Fitting a minibinder to a dCMP deaminase family protein

The site on this dCMP deaminase family protein poses a mixed chemical problem. It combines helices bearing aliphatic and aromatic side chains, a strand with backbone groups available for hydrogen bonding, and several arginines. A binder has to cover the oily surface without leaving nearby polar groups buried and unpaired. All structures and binding outcomes described here came from computer prediction, and none was measured in an experiment.

The target sequence was: MKPWQEKEGSVTPKKKGAAEPRRPRPEWDEYFMNIARVVALRGNCLRRRVAAIIVKDEQIISTGYNGTPRGVKNCFEGGCERCASDLPSGAGLGECVCSHAEENAIAQAAYHGIALADATLYCTMSPCLICARMIINAGIREVVFENEYEFSARTKRLFREAGVKFRRLSEPQRRPAG

The starting binder, 65 residues long, was: MTVEELKKLSPEEQLDYYLENGPLMEPDKEEEGGMLTFIIPDSEDPSKHLELRMSFDEFKEIMSR

In the starting model, the binder's first strand lay along the target's I60 to S62. Its third helix rested against the target's I35 and V38, and its second helix offered E12 and D16 to the target's R42. Each variant was made from the best design so far, called the current lead, and compared with it.

The first variant combined G34->M and H49->M. Binder G34, in the second strand, had no stable contact with the target, and H49, in the third, only grazed target Q5. The variant was predicted to bind better and became the current lead. M34 packed against target Y31, while M49 lay against target K7, G9 and S10 and made a backbone hydrogen bond with K7. Flexible methionines plausibly reached surface that had gone unused, though either edit could have supplied the gain.

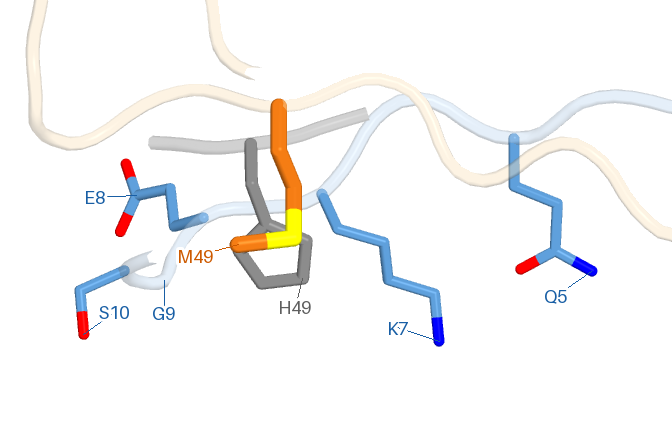
H49->M beside target Q5, K7, E8, G9 and S10, with the old side chain in gray, the new one in orange and target residues in blue. The close-ups each come from a single predicted structure, whose polar contacts are dashed; some don't hold up in repeat predictions, and the text doesn't count them.

Next came D16->T, L24->Y and K60->L. Binder D16 formed a salt bridge with target R42, L24 in the first strand packed against target V11, T12 and I61, and K60 in the third helix leaned on target V38. The result was a large predicted loss, and the edits were dropped. The variant could not be placed reliably on the target. Threonine lacks the charge to pair with arginine, and tyrosine may have been too bulky for the leucine's place, but the effects could not be separated.

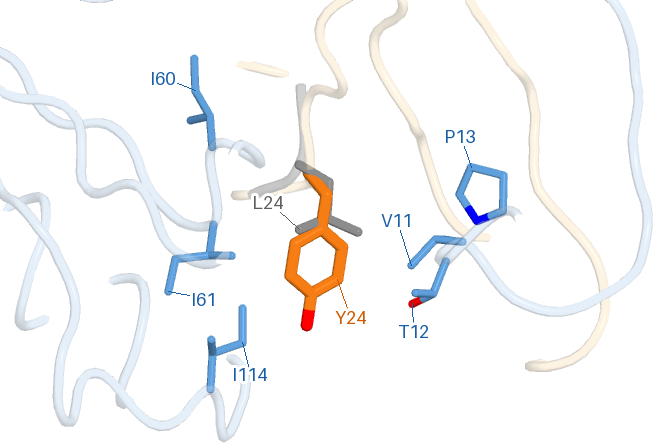
L24->Y with target V11, T12, P13, I60, I61 and I114.

F59->V changed a single residue of the binder's third helix, where phenylalanine packed against target V38. This variant was predicted to bind much worse and was discarded. No trustworthy binding pose emerged. Valine is shorter and less comfortable in a helix, so it may have left a gap at the interface or weakened the binder's own fold.

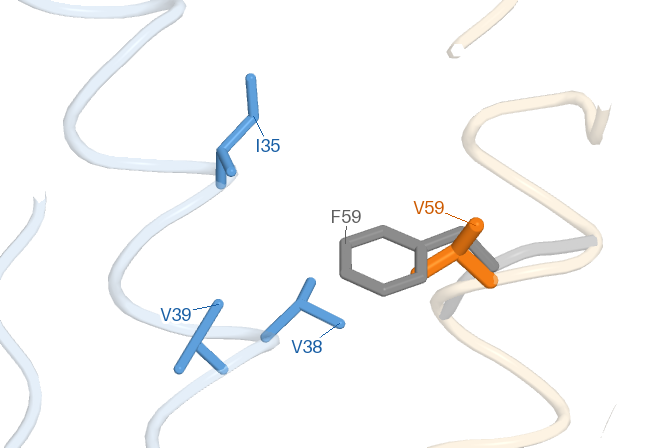
F59->V near target I35, V38 and V39, with the variant superimposed on the earlier design's pose.

Another variant carried I39->M, L50->A and R53->T in the binder's second and third strands. I39 brushed target V11, L50 packed on target W4, and R53 shared a backbone hydrogen bond with target P3. Predicted binding fell sharply, so the current lead stayed. The modelled placement was too uncertain to yield new contacts. Alanine offers a tryptophan little surface, which is one possible cause, but the edits might also have disturbed the binder's sheet.

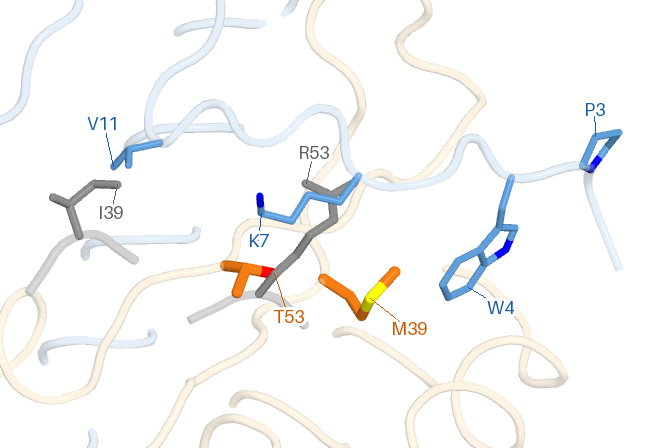
R53->T and I39->M with target P3, W4, K7 and V11.

P23->I was then tested alone in the binder's first strand. The proline packed against target V11, H112 and I114 and made a backbone hydrogen bond with target S62. The edit brought a predicted gain and was carried forward. I23 kept the packing on H112 and I114 without the V11 contact or the S62 bond. Binder L24 gained contact with target Q59, and the backbone of binder M63 bonded to target R42, while some packing on the target's N-terminal stretch disappeared. Isoleucine favors strands and suits a nonpolar neighbor such as I114, which may have outweighed those losses.

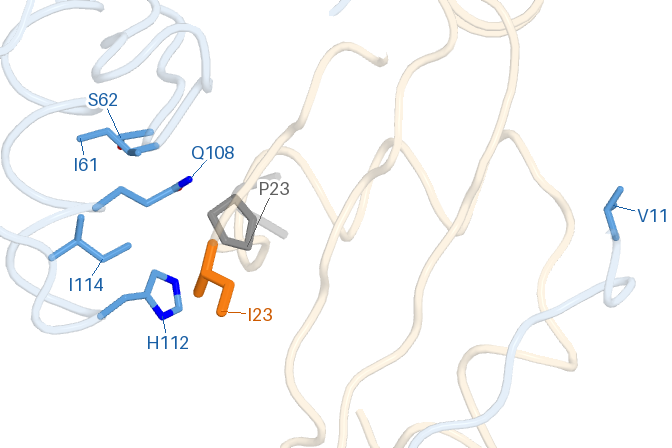
P23->I among target V11, I61, S62, Q108, H112 and I114.

The edits E12->D, L19->Q and E31->Y followed together. In the binder's second helix, E12 formed a salt bridge with target R42 and L19 packed on target V39, R42 and Y65. E31, in a loop, had no lasting contact. The combination was predicted to bind far worse and was set aside. It had no dependable pose. Putting a polar amide against V39 is a reasonable suspect, although the shorter acid or the added tyrosine could also have contributed.

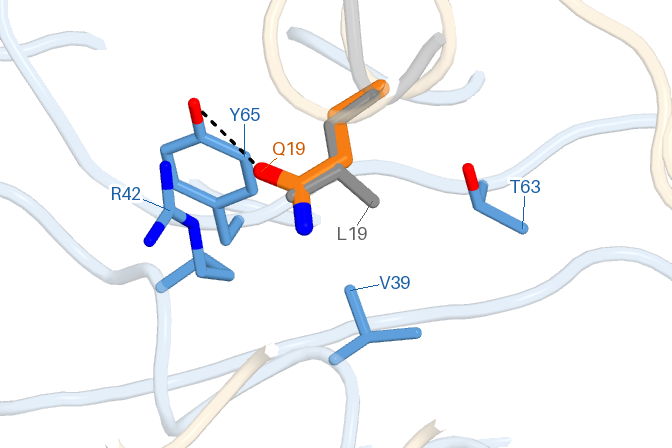
L19->Q with target V39, R42, T63 and Y65.

E26->I replaced a glutamate in the binder's first strand that both packed against target Q59 and hydrogen bonded to it. Binding was predicted to improve, and this variant became the current lead. The binder shifted on the target, and I26 made only slight contact with Q59. The contacts therefore did not explain the gain. Isoleucine may instead have steadied the strand that presents neighboring side chains to the target.

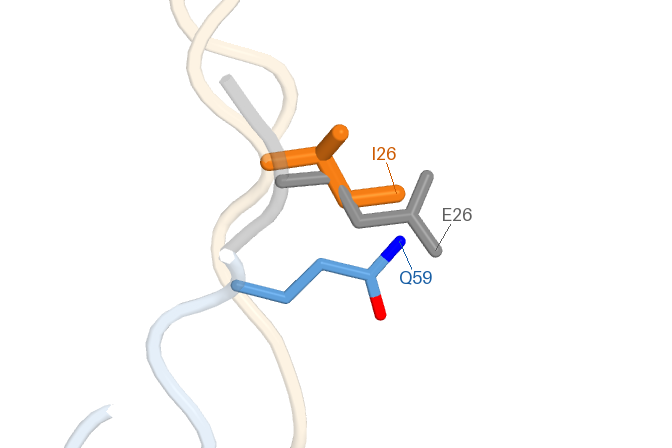
E26->I next to target Q59.

G22->K and P27->V altered either end of that strand. Binder G22, in the preceding loop, lightly touched target Q108 and H112, and P27 packed against target W28 and I60. The pair gave a large predicted loss and was not kept. In a shifted pose, K22 packed on Q108 and made a backbone hydrogen bond to it, but V27 had no consistent contact, and binder M63 lost its bond to target R42. Proline's ring may have fitted the tryptophan better than valine did, or the loop may have needed glycine's flexibility.

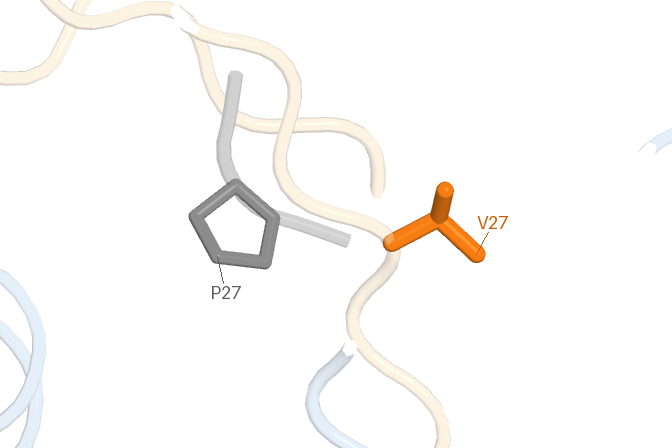
P27->V, with the old binder superimposed on the new pose and no target residue near enough to be drawn.

The next variant joined L19->F, K29->P and M34->L. Binder L19 packed on target V39, R42 and Y65, with a backbone hydrogen bond to target Q108. K29 formed a salt bridge with target E27 and lay on target W28, and M34 touched target Y31. This set was predicted to bind better, and all of it entered the current lead. The pose moved. F19 retained V39 and the Q108 bond, P29 packed against target R23, W28 and Y31, and L34 reached target I35 as well as Y31. Target R42 lost its salt bridge with binder E12 and its bonds to the backbone of binder M63 and R65. Closer nonpolar packing may have paid for those polar losses, though no single edit could be credited.

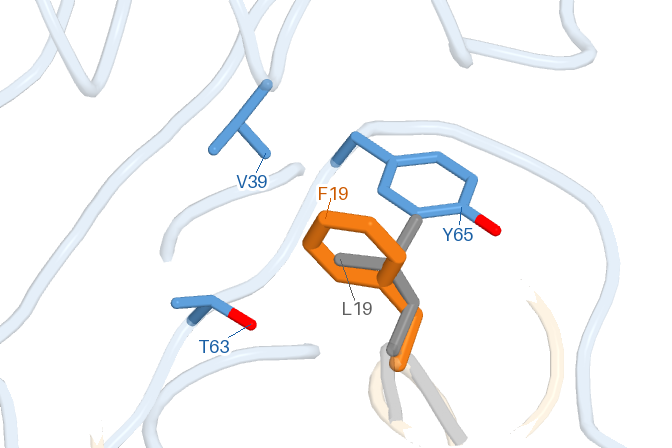
L19->F with target V39, T63 and Y65, the old binder superimposed on the new pose.

E30->Y changed a binder loop residue that only skimmed target R23. The variant was predicted to bind worse, leaving the current lead in place. Y30 packed against target R25, but the binder shifted. Its P27 exchanged target W28 for Y31, P29 lost target R23, and L34 lost target I35. The new contact seems to have come at the expense of established ones, and removing an acid near these arginines may have cost something too.

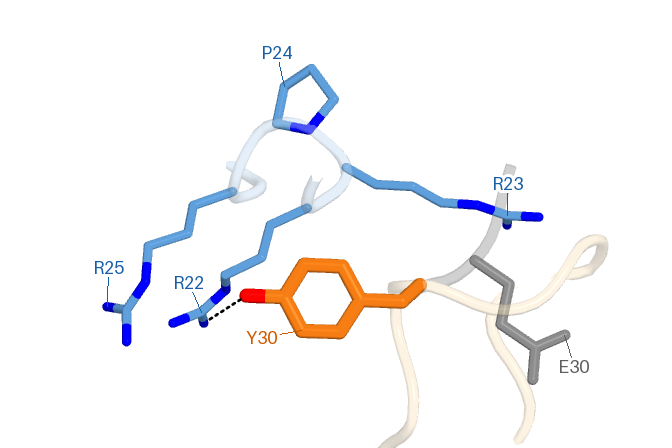
E30->Y beside target R22, R23, P24 and R25.

F19->S was then paired with E30->Q. Binder F19 packed on target V39 and bonded through its backbone to target Q108, while E30 had its faint contact with target R23. A large predicted loss followed, and neither edit was retained. In the altered pose, S19 merely grazed target Y65 and Q108, and Q30 held no stable contact, although binder E12 regained its salt bridge with target R42. Serine probably left V39 poorly covered, but the lost charge at position 30 may have shared the blame.

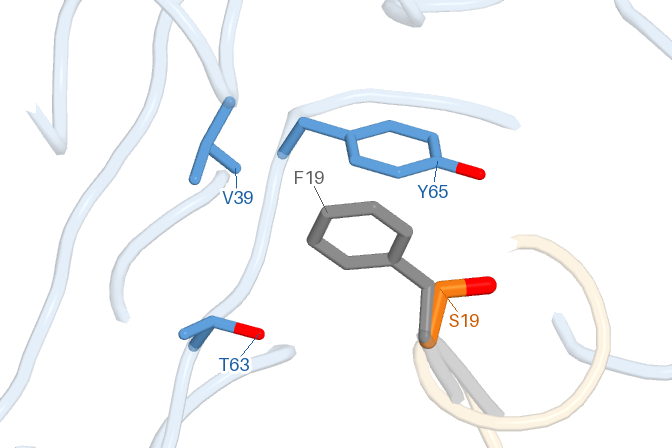
F19->S with target V39, T63 and Y65.

F19->I edited the same binder position alone, again replacing the ring that lay on target V39. It was predicted to bind worse and was dropped. I19 kept the backbone bond to target Q108 but packed on target Y65 instead of V39, and binder L34 and L36 both lost target I35. Binder E12 and R65 recovered their polar contacts with target R42, which was not enough. Being hydrophobic apparently did not suffice here, and phenylalanine's shape and reach seemed to suit V39 better.

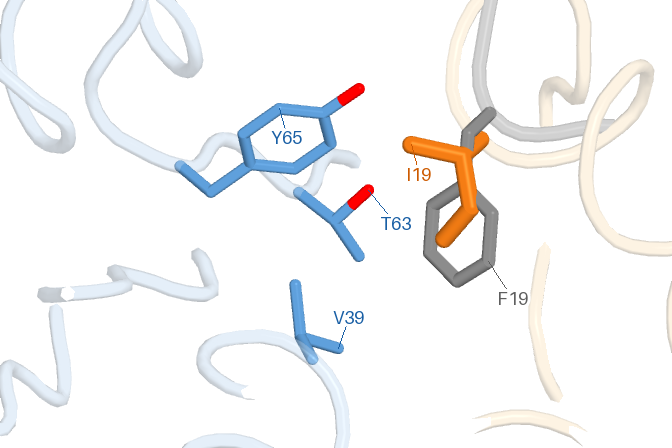
F19->I with target V39, T63 and Y65.

L34->F and F59->L traded an aliphatic and an aromatic side chain between two binder positions. L34 packed against target Y31 and I35, and F59 against target V38. The exchange was predicted to bind much worse and was not adopted. L59 still touched V38, but F34 made little contact with Y31 and none with I35. Binder P27 lost target F32, and P29 lost target R23 and Y31. A rigid ring at position 34 may have fitted poorly where methionine and leucine could settle, while the smaller residue at 59 may also have mattered, as valine had.

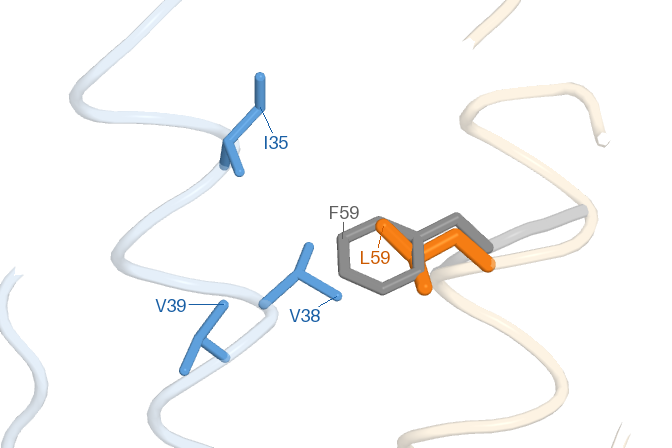
F59->L near target I35, V38 and V39.

D16->S, Y18->F and F19->Y all fell in the binder's second helix. D16 paired with target R42, Y18 brushed target T63, and F19 packed on target V39 with its backbone bonded to target Q108. The predicted loss was large, and the current lead stood. No reliable pose was obtained. Serine removed the acid that paired with R42, and tyrosine may have brought a hydroxyl into nonpolar surroundings, but neither explanation was tested alone.

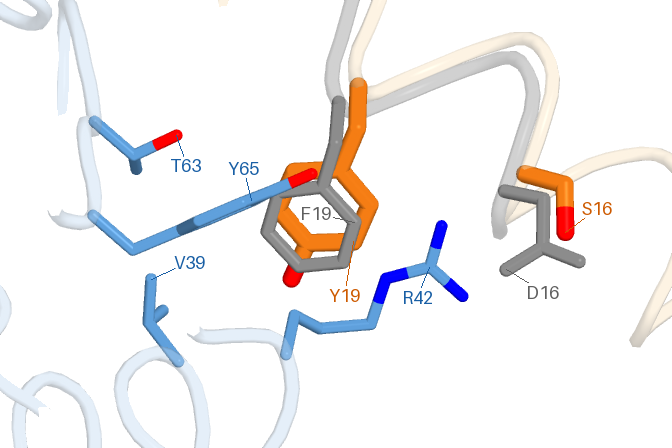
F19->Y and D16->S with target V39, R42, T63 and Y65.

E30->D shortened the binder's loop acid, which lightly touched target R23. Predicted binding was about the same, and glutamate was kept. D30 made a similarly faint contact with R23, and binder L34 lost its packing on target I35. Together with the tyrosine and glutamine variants, this suggested that charge mattered more here than length.

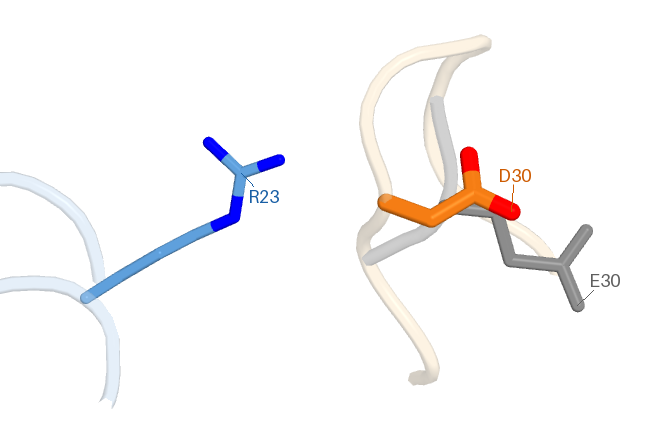
E30->D next to target R23.

The best design overall was the one formed by adding L19->F, K29->P and M34->L. It was predicted to bind far better than the start, with a confidently modelled interface. Its differences from the start were L19->F, P23->I, E26->I, K29->P, G34->L and H49->M, although M49 was no longer among the main contacts.

Its sequence was: MTVEELKKLSPEEQLDYYFENGILMIPDPEEEGLMLTFIIPDSEDPSKMLELRMSFDEFKEIMSR

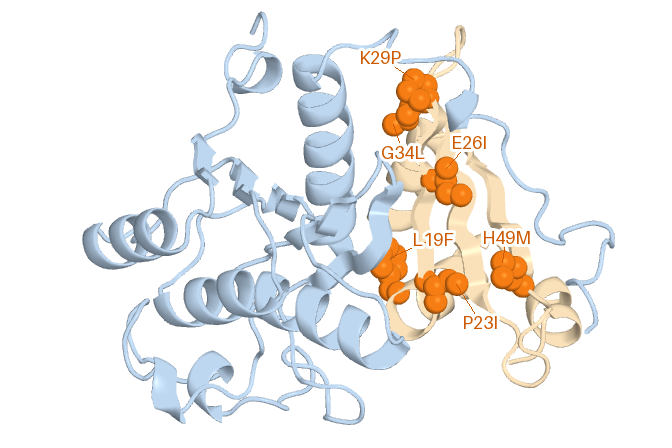
The whole final complex, with the target in pale blue, the binder in pale orange and side chains that differ from the start as orange spheres.

The predictions favored a largely nonpolar interface built around the binder's first strand. There, I23 covered target H112 and I114, L24 lay on target Q59 and I61, and M25 packed on target I35 and I60 while pairing with the I60 backbone. Isoleucine was preferred to glutamate at position 26. Prolines at 27 and 29 and leucine at 34 met the target's aromatic cluster of W28, Y31 and F32, although their separate contributions were not established. Large hydrophobic residues served the target's I35, V38 and V39, with F19 on V39 and F56, F59 and M63 around V38. At the polar margin, the favored design kept acids, with D16 paired to target R42, E20 paired to target R70 and E30 near target R23.

The predictions argued most directly against valine at binder position 59, isoleucine at 19 and tyrosine at 30. With less certainty, since other edits accompanied them, they discouraged polar side chains at 19, removal of the acid at 16, aromatic bulk at 24 or 34, and replacement of G22 or P27. Overall, they favored well-fitted nonpolar packing, even at the cost of some hydrogen bonds and salt bridges.